Researcher: The target is a DUF4402 domain-containing protein from Vibrio: MKTIKSLTLFFSVFVLITNTHASIDTAERHLKRLQLKQVESFDFGRLIRNGNLKGTITISPSGQVIERNIRALERIKPALFYLCGEPNHKFQLELPTQVNLKSIKASSISIGDFTSNLNNWEGQLPVSGCKNIRIGATIEWYSHKNIGGIDSHFPISVHYVNPQ

The starting minibinder is: DEEKELEKEMNLPKYAVMYARALLNGGAIIHIRFKGNPIYIPPDKLPKKVQIKILKAALKRLDPNDPEDKELYEAVKKKLEELEQ

The two are predicted to dock like this:
Amino acid sequence: MKTIKSLTLFFSVFVLITNTHASIDTAERHLKRLQLKQVESFDFGRLIRNGNLKGTITISPSGQVIERNIRALERIKPALFYLCGEPNHKFQLELPTQVNLKSIKASSISIGDFTSNLNNWEGQLPVSGCKNIRIGATIEWYSHKNIGGIDSHFPISVHYVNPQ
Amino acid sequence: DEEKELEKEMNLPKYAVMYARALLNGGAIIHIRFKGNPIYIPPDKLPKKVQIKILKAALKRLDPNDPEDKELYEAVKKKLEELEQ
């Protein structure tokens, strides 16, 4: 009789299949709360624009940078999050499509076009219960005015998929 | 008034439902400032009055008769009752 440690994953899937209807409400109440912790923040450093043109700067989850009429004067970094929750369970992140950033000098600037190392913002927590998530973004600068101070907030949410 | 400024900066009319999801299910609030690294705020570390305003704004935007909204509506209502005790 073989030891079935790798089938612990299969056993979990089997139990999910056989007990889904009987314990849907109970399983949801017992799942670990998802916690999303910052490991590294977005870092766009100091940015300069090329004259009065509309500009964009994009950082991918892997750290690739594409600049159009904006140049970063310092190294920029994508965001890195550490998501912890119930092992082997699927999750989905939700982010806004685009966020207009408030500028003290009334310049028009936004962050959006978020990307990640996840497929369609979905993933599965490993057996350890924690997973690194890298998020890229695009800054767009529309105004001819300098970016003054910026002070804006937006949410990131995460939830379990198939909480049945 | 720091609380009023935070509410304005959060743009609750646009994001209230998503903030509520972050508060109830998990997530983060990203505070972006120029000339500094973004600050990530755990939603449950927000002042209680701000949490209540988020949930009330979300409640106004959820339809309890829409199957897609019903679960979140009830969770928001329950959490709001807990906070207002």

Modeller: Every structure and outcome here is a computed prediction, not a laboratory measurement.

Researcher: The first candidate changes binder lysine 14 to glutamate and tyrosine 15 to isoleucine. On helix 2, Lys14 grazes target Gln98 and Tyr15 rests against target Val99 and Pro155. Tighter or looser?

Modeller: Predicted looser, so the starting design remains the parent sequence. No reliable pose emerges. Losing the ring may cost hydrophobic contact, but either replacement could be responsible.

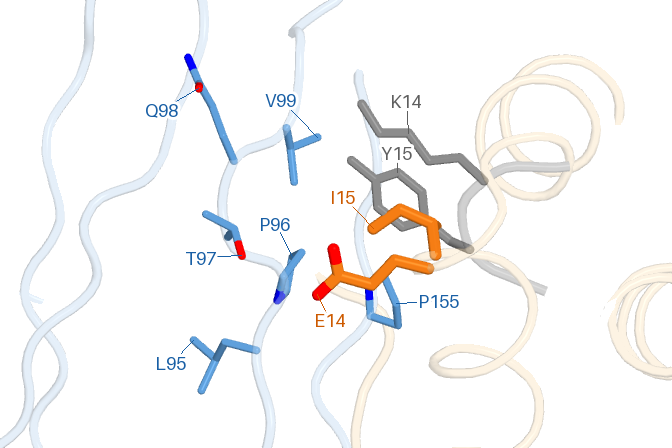
Lysine 14 to glutamate and tyrosine 15 to isoleucine, with old side chains gray, new ones orange, and target residues including Gln98, Val99 and Pro155 blue. These views use one predicted model apiece and draw its polar contacts as dashes; the text goes by what most predictions agree on, which may be fewer bonds.

Researcher: Binder Glu9, in helix 1, touches target His153 and sits near the like-charged Asp151. Binder His31, in strand 1, contacts both. Would glutamate 9 to arginine with histidine 31 to glutamine improve things?

Modeller: Probably, yes, and this becomes the parent sequence. Both positions keep their His153 contact, and Gln31 preserves a hydrogen bond to Asp151. Relieving charge repulsion may help, though neither replacement is isolated.

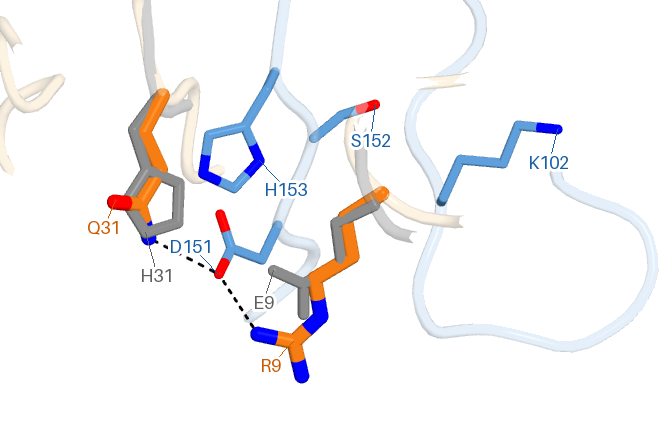
Glutamate 9 to arginine and histidine 31 to glutamine, beside target Asp151 and His153.

Researcher: Binder Ala28, in strand 1, pairs its backbone with target Ile156. Should I worry about alanine 28 to glycine?

Modeller: Yes, binding is predicted to worsen. The backbone hydrogen bond survives, but glycine's flexibility and lack of a side chain probably make the strand less stable.

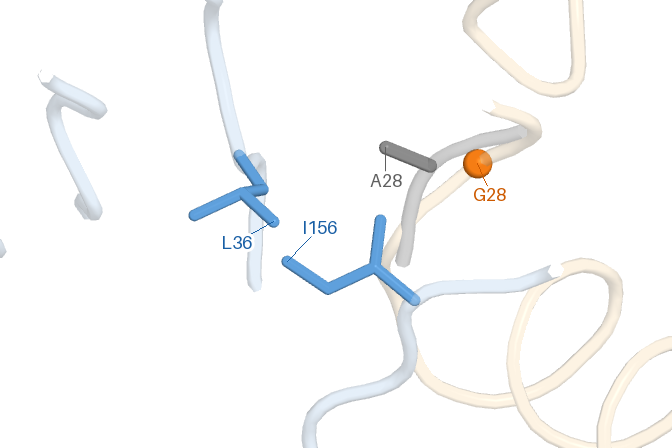
Alanine 28 to glycine, near target Leu36 and Ile156.

Researcher: Binder Tyr15 touches target Pro96 and Pro155 and hydrogen-bonds to Gln98's backbone. The binder's loop residue Pro38 meets target Ser41 and Phe42. Is tyrosine 15 to histidine with proline 38 to leucine tighter or looser?

Modeller: Much looser in the prediction, with no dependable pose. A smaller, more polar ring or a floppier loop could explain it.

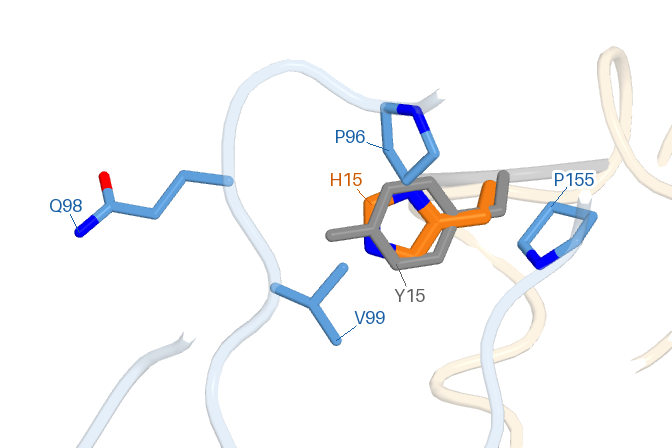
Tyrosine 15 to histidine, near target Pro96, Gln98 and Pro155.

Researcher: Would tyrosine 15 to phenylalanine, arginine 21 to aspartate and phenylalanine 34 to serine help? Besides Tyr15's contacts, binder Arg21 in helix 2 forms a salt bridge with target Glu94, and the binder's loop residue Phe34 touches target Ile109, Ile147 and Gly148.

Modeller: Probably not; it looks worse. Phe15 retains the proline contacts but cannot hydrogen-bond to Gln98, and Ser34 shifts to target Ile150. Asp21 bonds to target His159 but puts negative charge beside Glu94, one plausible cost among several.

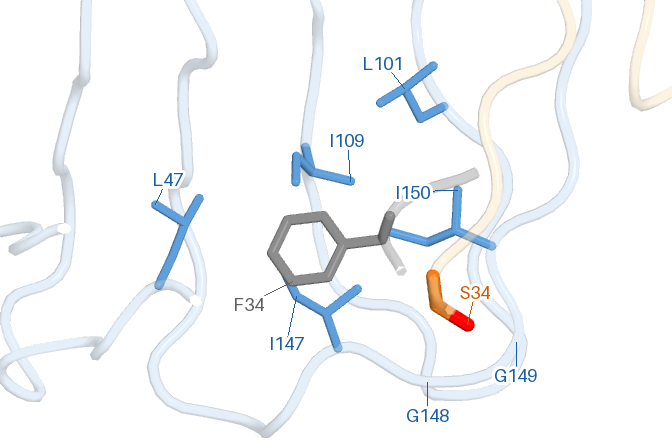
Phenylalanine 34 to serine, near target Ile109, Ile147 and Ile150.

Researcher: Binder Tyr19, in helix 2, lies against target Phe154 and Pro155 and hydrogen-bonds to His153's backbone. Might tyrosine 19 to isoleucine, arginine 21 to threonine and proline 38 to serine wreck binding?

Modeller: Yes, it is predicted to suffer badly, and the pose is uncertain. The tyrosine's hydroxyl, the charge facing target Glu94 and the proline's rigidity all disappear together, so I can't apportion blame.

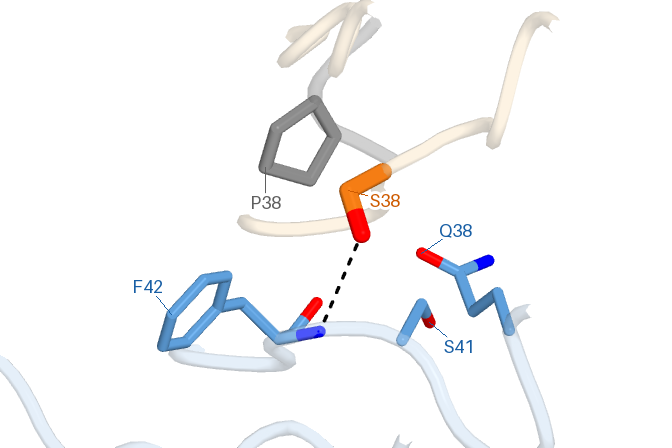
Proline 38 to serine, beside target Ser41 and Phe42.

Researcher: Take asparagine 25 to glutamate, proline 38 to lysine and isoleucine 41 to phenylalanine. Binder Asn25 in helix 2 touches target His159, Pro38 meets target Ser41 and Phe42, and the binder's loop residue Ile41 skims target His153. Tighter or looser?

Modeller: Far looser, as modelled. Without a trustworthy pose, the contacts offer no explanation.

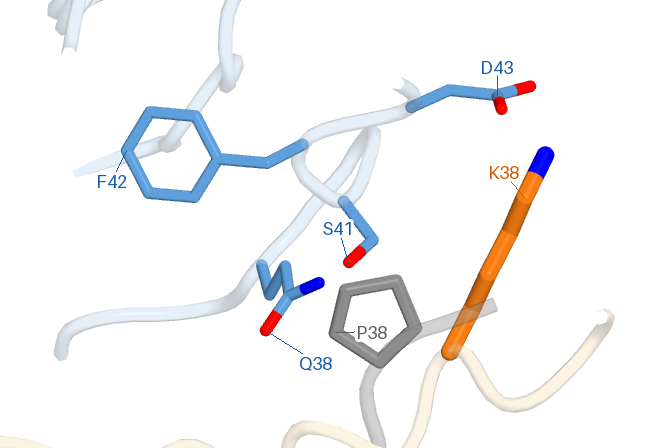
Proline 38 to lysine, near target Ser41, Phe42 and Asp43.

Researcher: Binder Arg33, in strand 1, leans on target Asp151, while Phe34 reaches target Ile109 and Ile147. Would arginine 33 to glutamine with phenylalanine 34 to isoleucine be better?

Modeller: Probably not; it looks much worse. Gln33 only brushes target Ile150 and Asp151, and Ile34 contacts Ile150 instead of the ring's partners. Removing positive charge beside Asp151 may contribute.

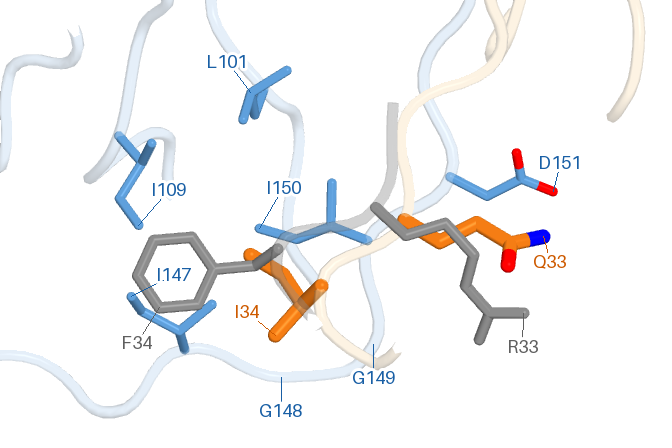
Arginine 33 to glutamine and phenylalanine 34 to isoleucine, near target Ile147, Ile150 and Asp151.

Researcher: Is arginine 21 to methionine with proline 38 to alanine a worry? Those binder residues currently engage target Glu94 and the Ser41–Phe42 stretch, respectively.

Modeller: Yes, predicted binding weakens. Ala38 gains backbone hydrogen bonds to Ser41 and Phe42, but Met21 hardly reaches Glu94. The lost salt bridge and loop rigidity may outweigh the new bonds.

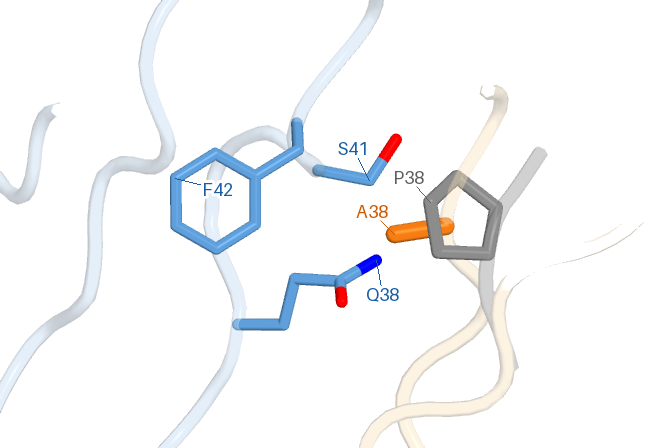
Proline 38 to alanine, beside target Gln38, Ser41 and Phe42.

Researcher: What about phenylalanine 34 to methionine alone, where the binder's ring touches target Ile109, Ile147 and Gly148? Tighter or looser?

Modeller: Looser, by prediction. Met34 moves to target Gly149 and pairs its backbone with Ile150. That apparently fails to repay the ring's lost contacts, so hydrophobicity alone seems insufficient here.

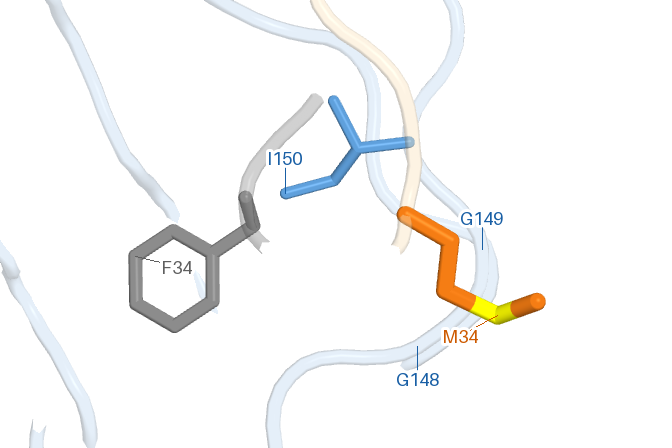
Phenylalanine 34 to methionine, with the old binder overlaid on the new pose, near target Gly149 and Ile150.

Researcher: Binder Met18, in helix 2, nestles against target Leu95, Pro96 and Pro155. The binder's loop residue Tyr40 touches target Lys37 and Gln38 and hydrogen-bonds to Leu36's backbone. Would methionine 18 to glutamate with tyrosine 40 to phenylalanine help?

Modeller: Probably not; it looks far worse, with no credible pose. I suspect the charge placed on a hydrophobic patch near target Glu94, although Tyr40's hydroxyl goes too.

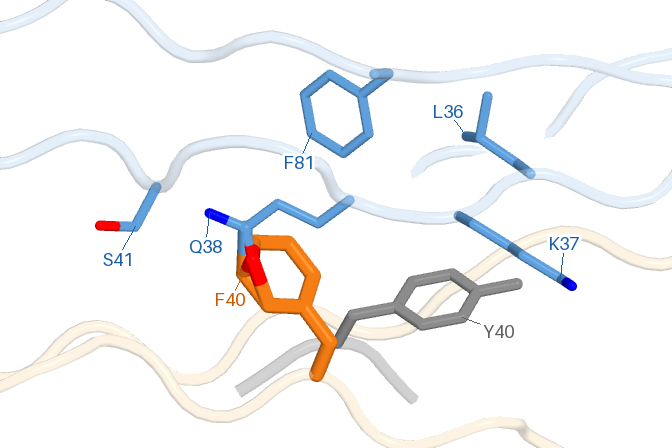
Tyrosine 40 to phenylalanine, near target Leu36, Lys37 and Gln38.

Researcher: Should lysine 14 to methionine, alanine 22 to leucine and isoleucine 32 to histidine worry me? Binder Lys14 grazes target Gln98, and Ala22 in helix 2 meets target Ser157. Binder Ile32, in strand 1, touches target Leu101 and Phe154 and pairs with Ser152.

Modeller: Yes, binding is expected to weaken. The pose changes: Met14 has no consistent partner, Leu22 makes only glancing contact, and His32 pairs with Phe154 instead of Ser152. Extra bulk at 22 or polarity at 32 may displace the strand.

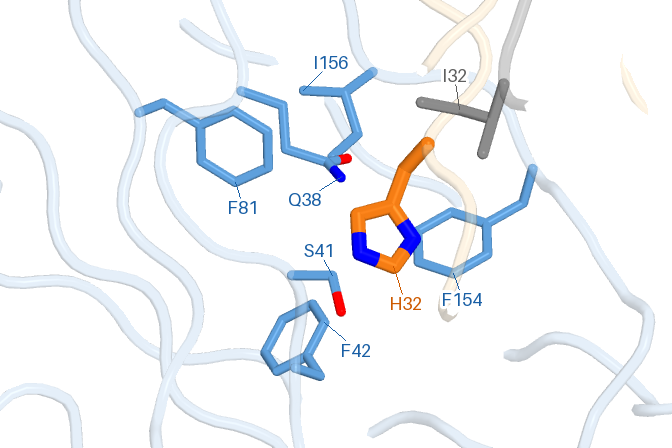
Isoleucine 32 to histidine, with the old binder overlaid on the new pose, near target Phe42, Phe154 and Ile156.

Researcher: Binder Ala28 offers just its backbone bond to target Ile156. Is alanine 28 to methionine tighter or looser?

Modeller: Predicted tighter, making this the parent sequence. Met28 keeps that bond and reaches target Leu36 and Lys37, while binder Tyr40 shifts toward target Ser41. Given the glycine result, this position seems to reward a side chain that fills the space.

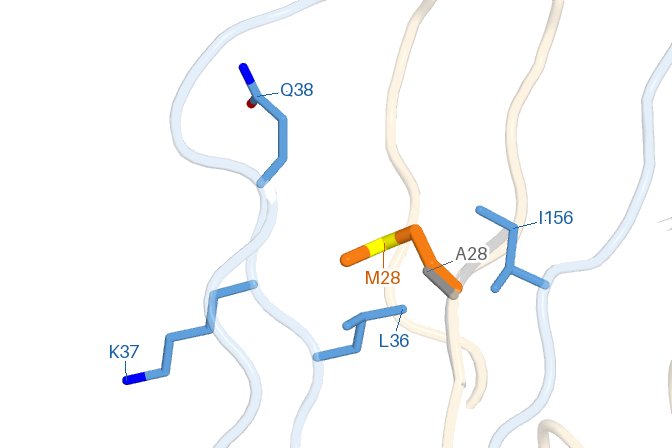
Alanine 28 to methionine, near target Leu36, Lys37 and Ile156.

Researcher: Binder Arg9 touches target Asp151 and His153, and Phe34 touches target Ile109 and Ile147. Would arginine 9 to glutamate with phenylalanine 34 to leucine be an improvement?

Modeller: Probably not; it looks unchanged, so the parent sequence stays. Glu9 keeps backbone bonding to His153, and Leu34 finds target Ile104. The effects might cancel, or the charge at 9 may matter little.

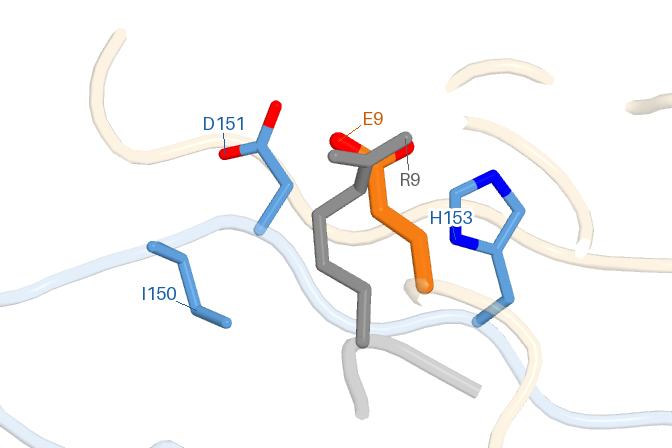
Arginine 9 to glutamate, near target Asp151 and His153.

Researcher: Could methionine 18 to leucine spoil the binder's fit against target Leu95, Pro96 and Pro155?

Modeller: No, it should enhance predicted binding, and it becomes the parent sequence. Leu18 retains those contacts and also touches target Glu94. Leucine is less flexible and suits a helix, so it may settle more readily on this hydrophobic patch.

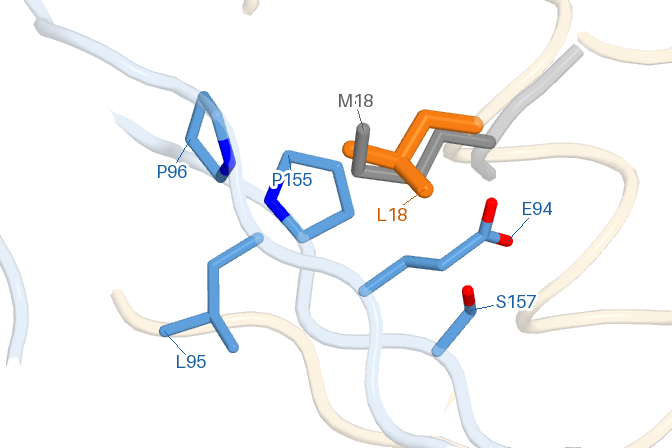
Methionine 18 to leucine, near target Glu94, Leu95, Pro96 and Pro155.

Researcher: Consider arginine 21 to lysine, phenylalanine 34 to glutamine and tyrosine 40 to aspartate. Binder Arg21 bridges to target Glu94, Phe34 touches target Ile147 and Ile150, and Tyr40 contacts target Gln38, Ser41, Phe42 and Phe81. Tighter or looser?

Modeller: Tighter in the prediction, so all three are kept. Lys21 preserves the salt bridge, Gln34 hydrogen-bonds to the backbone of target Gly149 and Ile150, and Asp40's backbone bonds to Gln38. Binder Met28 and Ile30 now reach Phe81. Glutamine's amide may suit the exposed backbone, but no replacement can take sole credit.

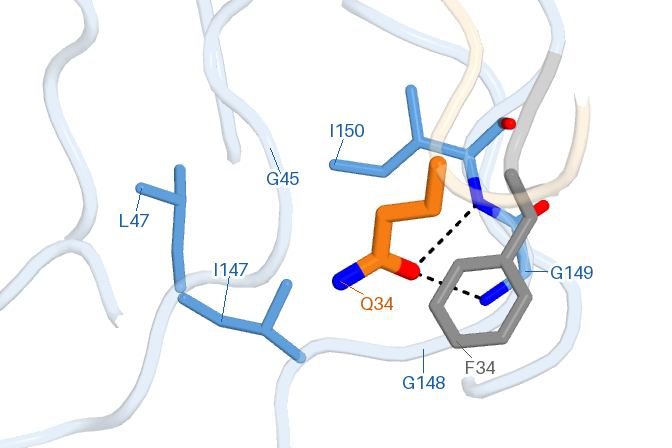
Phenylalanine 34 to glutamine, near target Ile147, Gly149 and Ile150.

Researcher: Which design comes out best overall?

Modeller: That last candidate, predicted to bind far better than the start, with a confidently modelled interface. It carries Arg9, Leu18, Lys21, Met28, Gln31, Gln34 and Asp40: DEEKELEKRMNLPKYAVLYAKALLNGGMIIQIRQKGNPIDIPPDKLPKKVQIKILKAALKRLDPNDPEDKELYEAVKKKLEELEQ

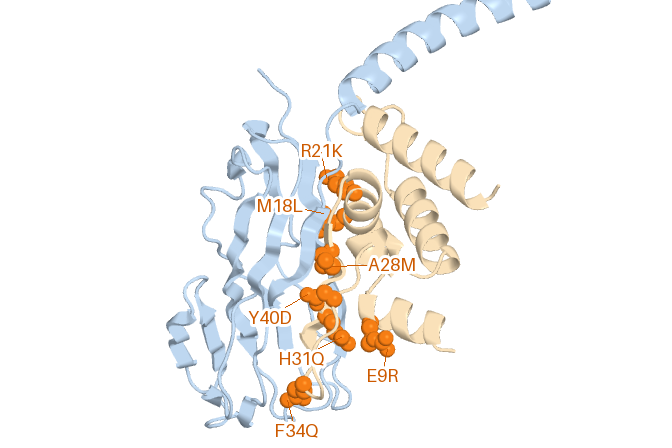
The final complex, with the target pale blue, the binder pale orange and side chains that differ from the start as orange spheres.

Researcher: So what does this target want from a binder?

Modeller: The predictions favor a binder strand paired with the target's backbone from Ser152 to Ile156, with hydrophobic side chains at binder positions 28, 30 and 32. Alongside it, helix 2 covers target Pro96 and Pro155. The clearest preferences, each isolated, are methionine at 28 and leucine at 18.

More tentatively, since the evidence comes from combined replacements, they favor keeping the binder's Tyr15, Tyr19, small Ala22 and Pro38, with positive charge at 21 facing target Glu94 and at 33 beside target Asp151. Binder Arg9 ends up in a salt bridge with Asp151 but may be dispensable, while Gln31 supplies a hydrogen bond there. Positions 34 and 40 need not be aromatic: glutamine and aspartate are favored in combination with Lys21.

The predictions argue against glycine at 28 and methionine at 34 and, less directly, against acidic residues at 18 or 21 and histidine at 32.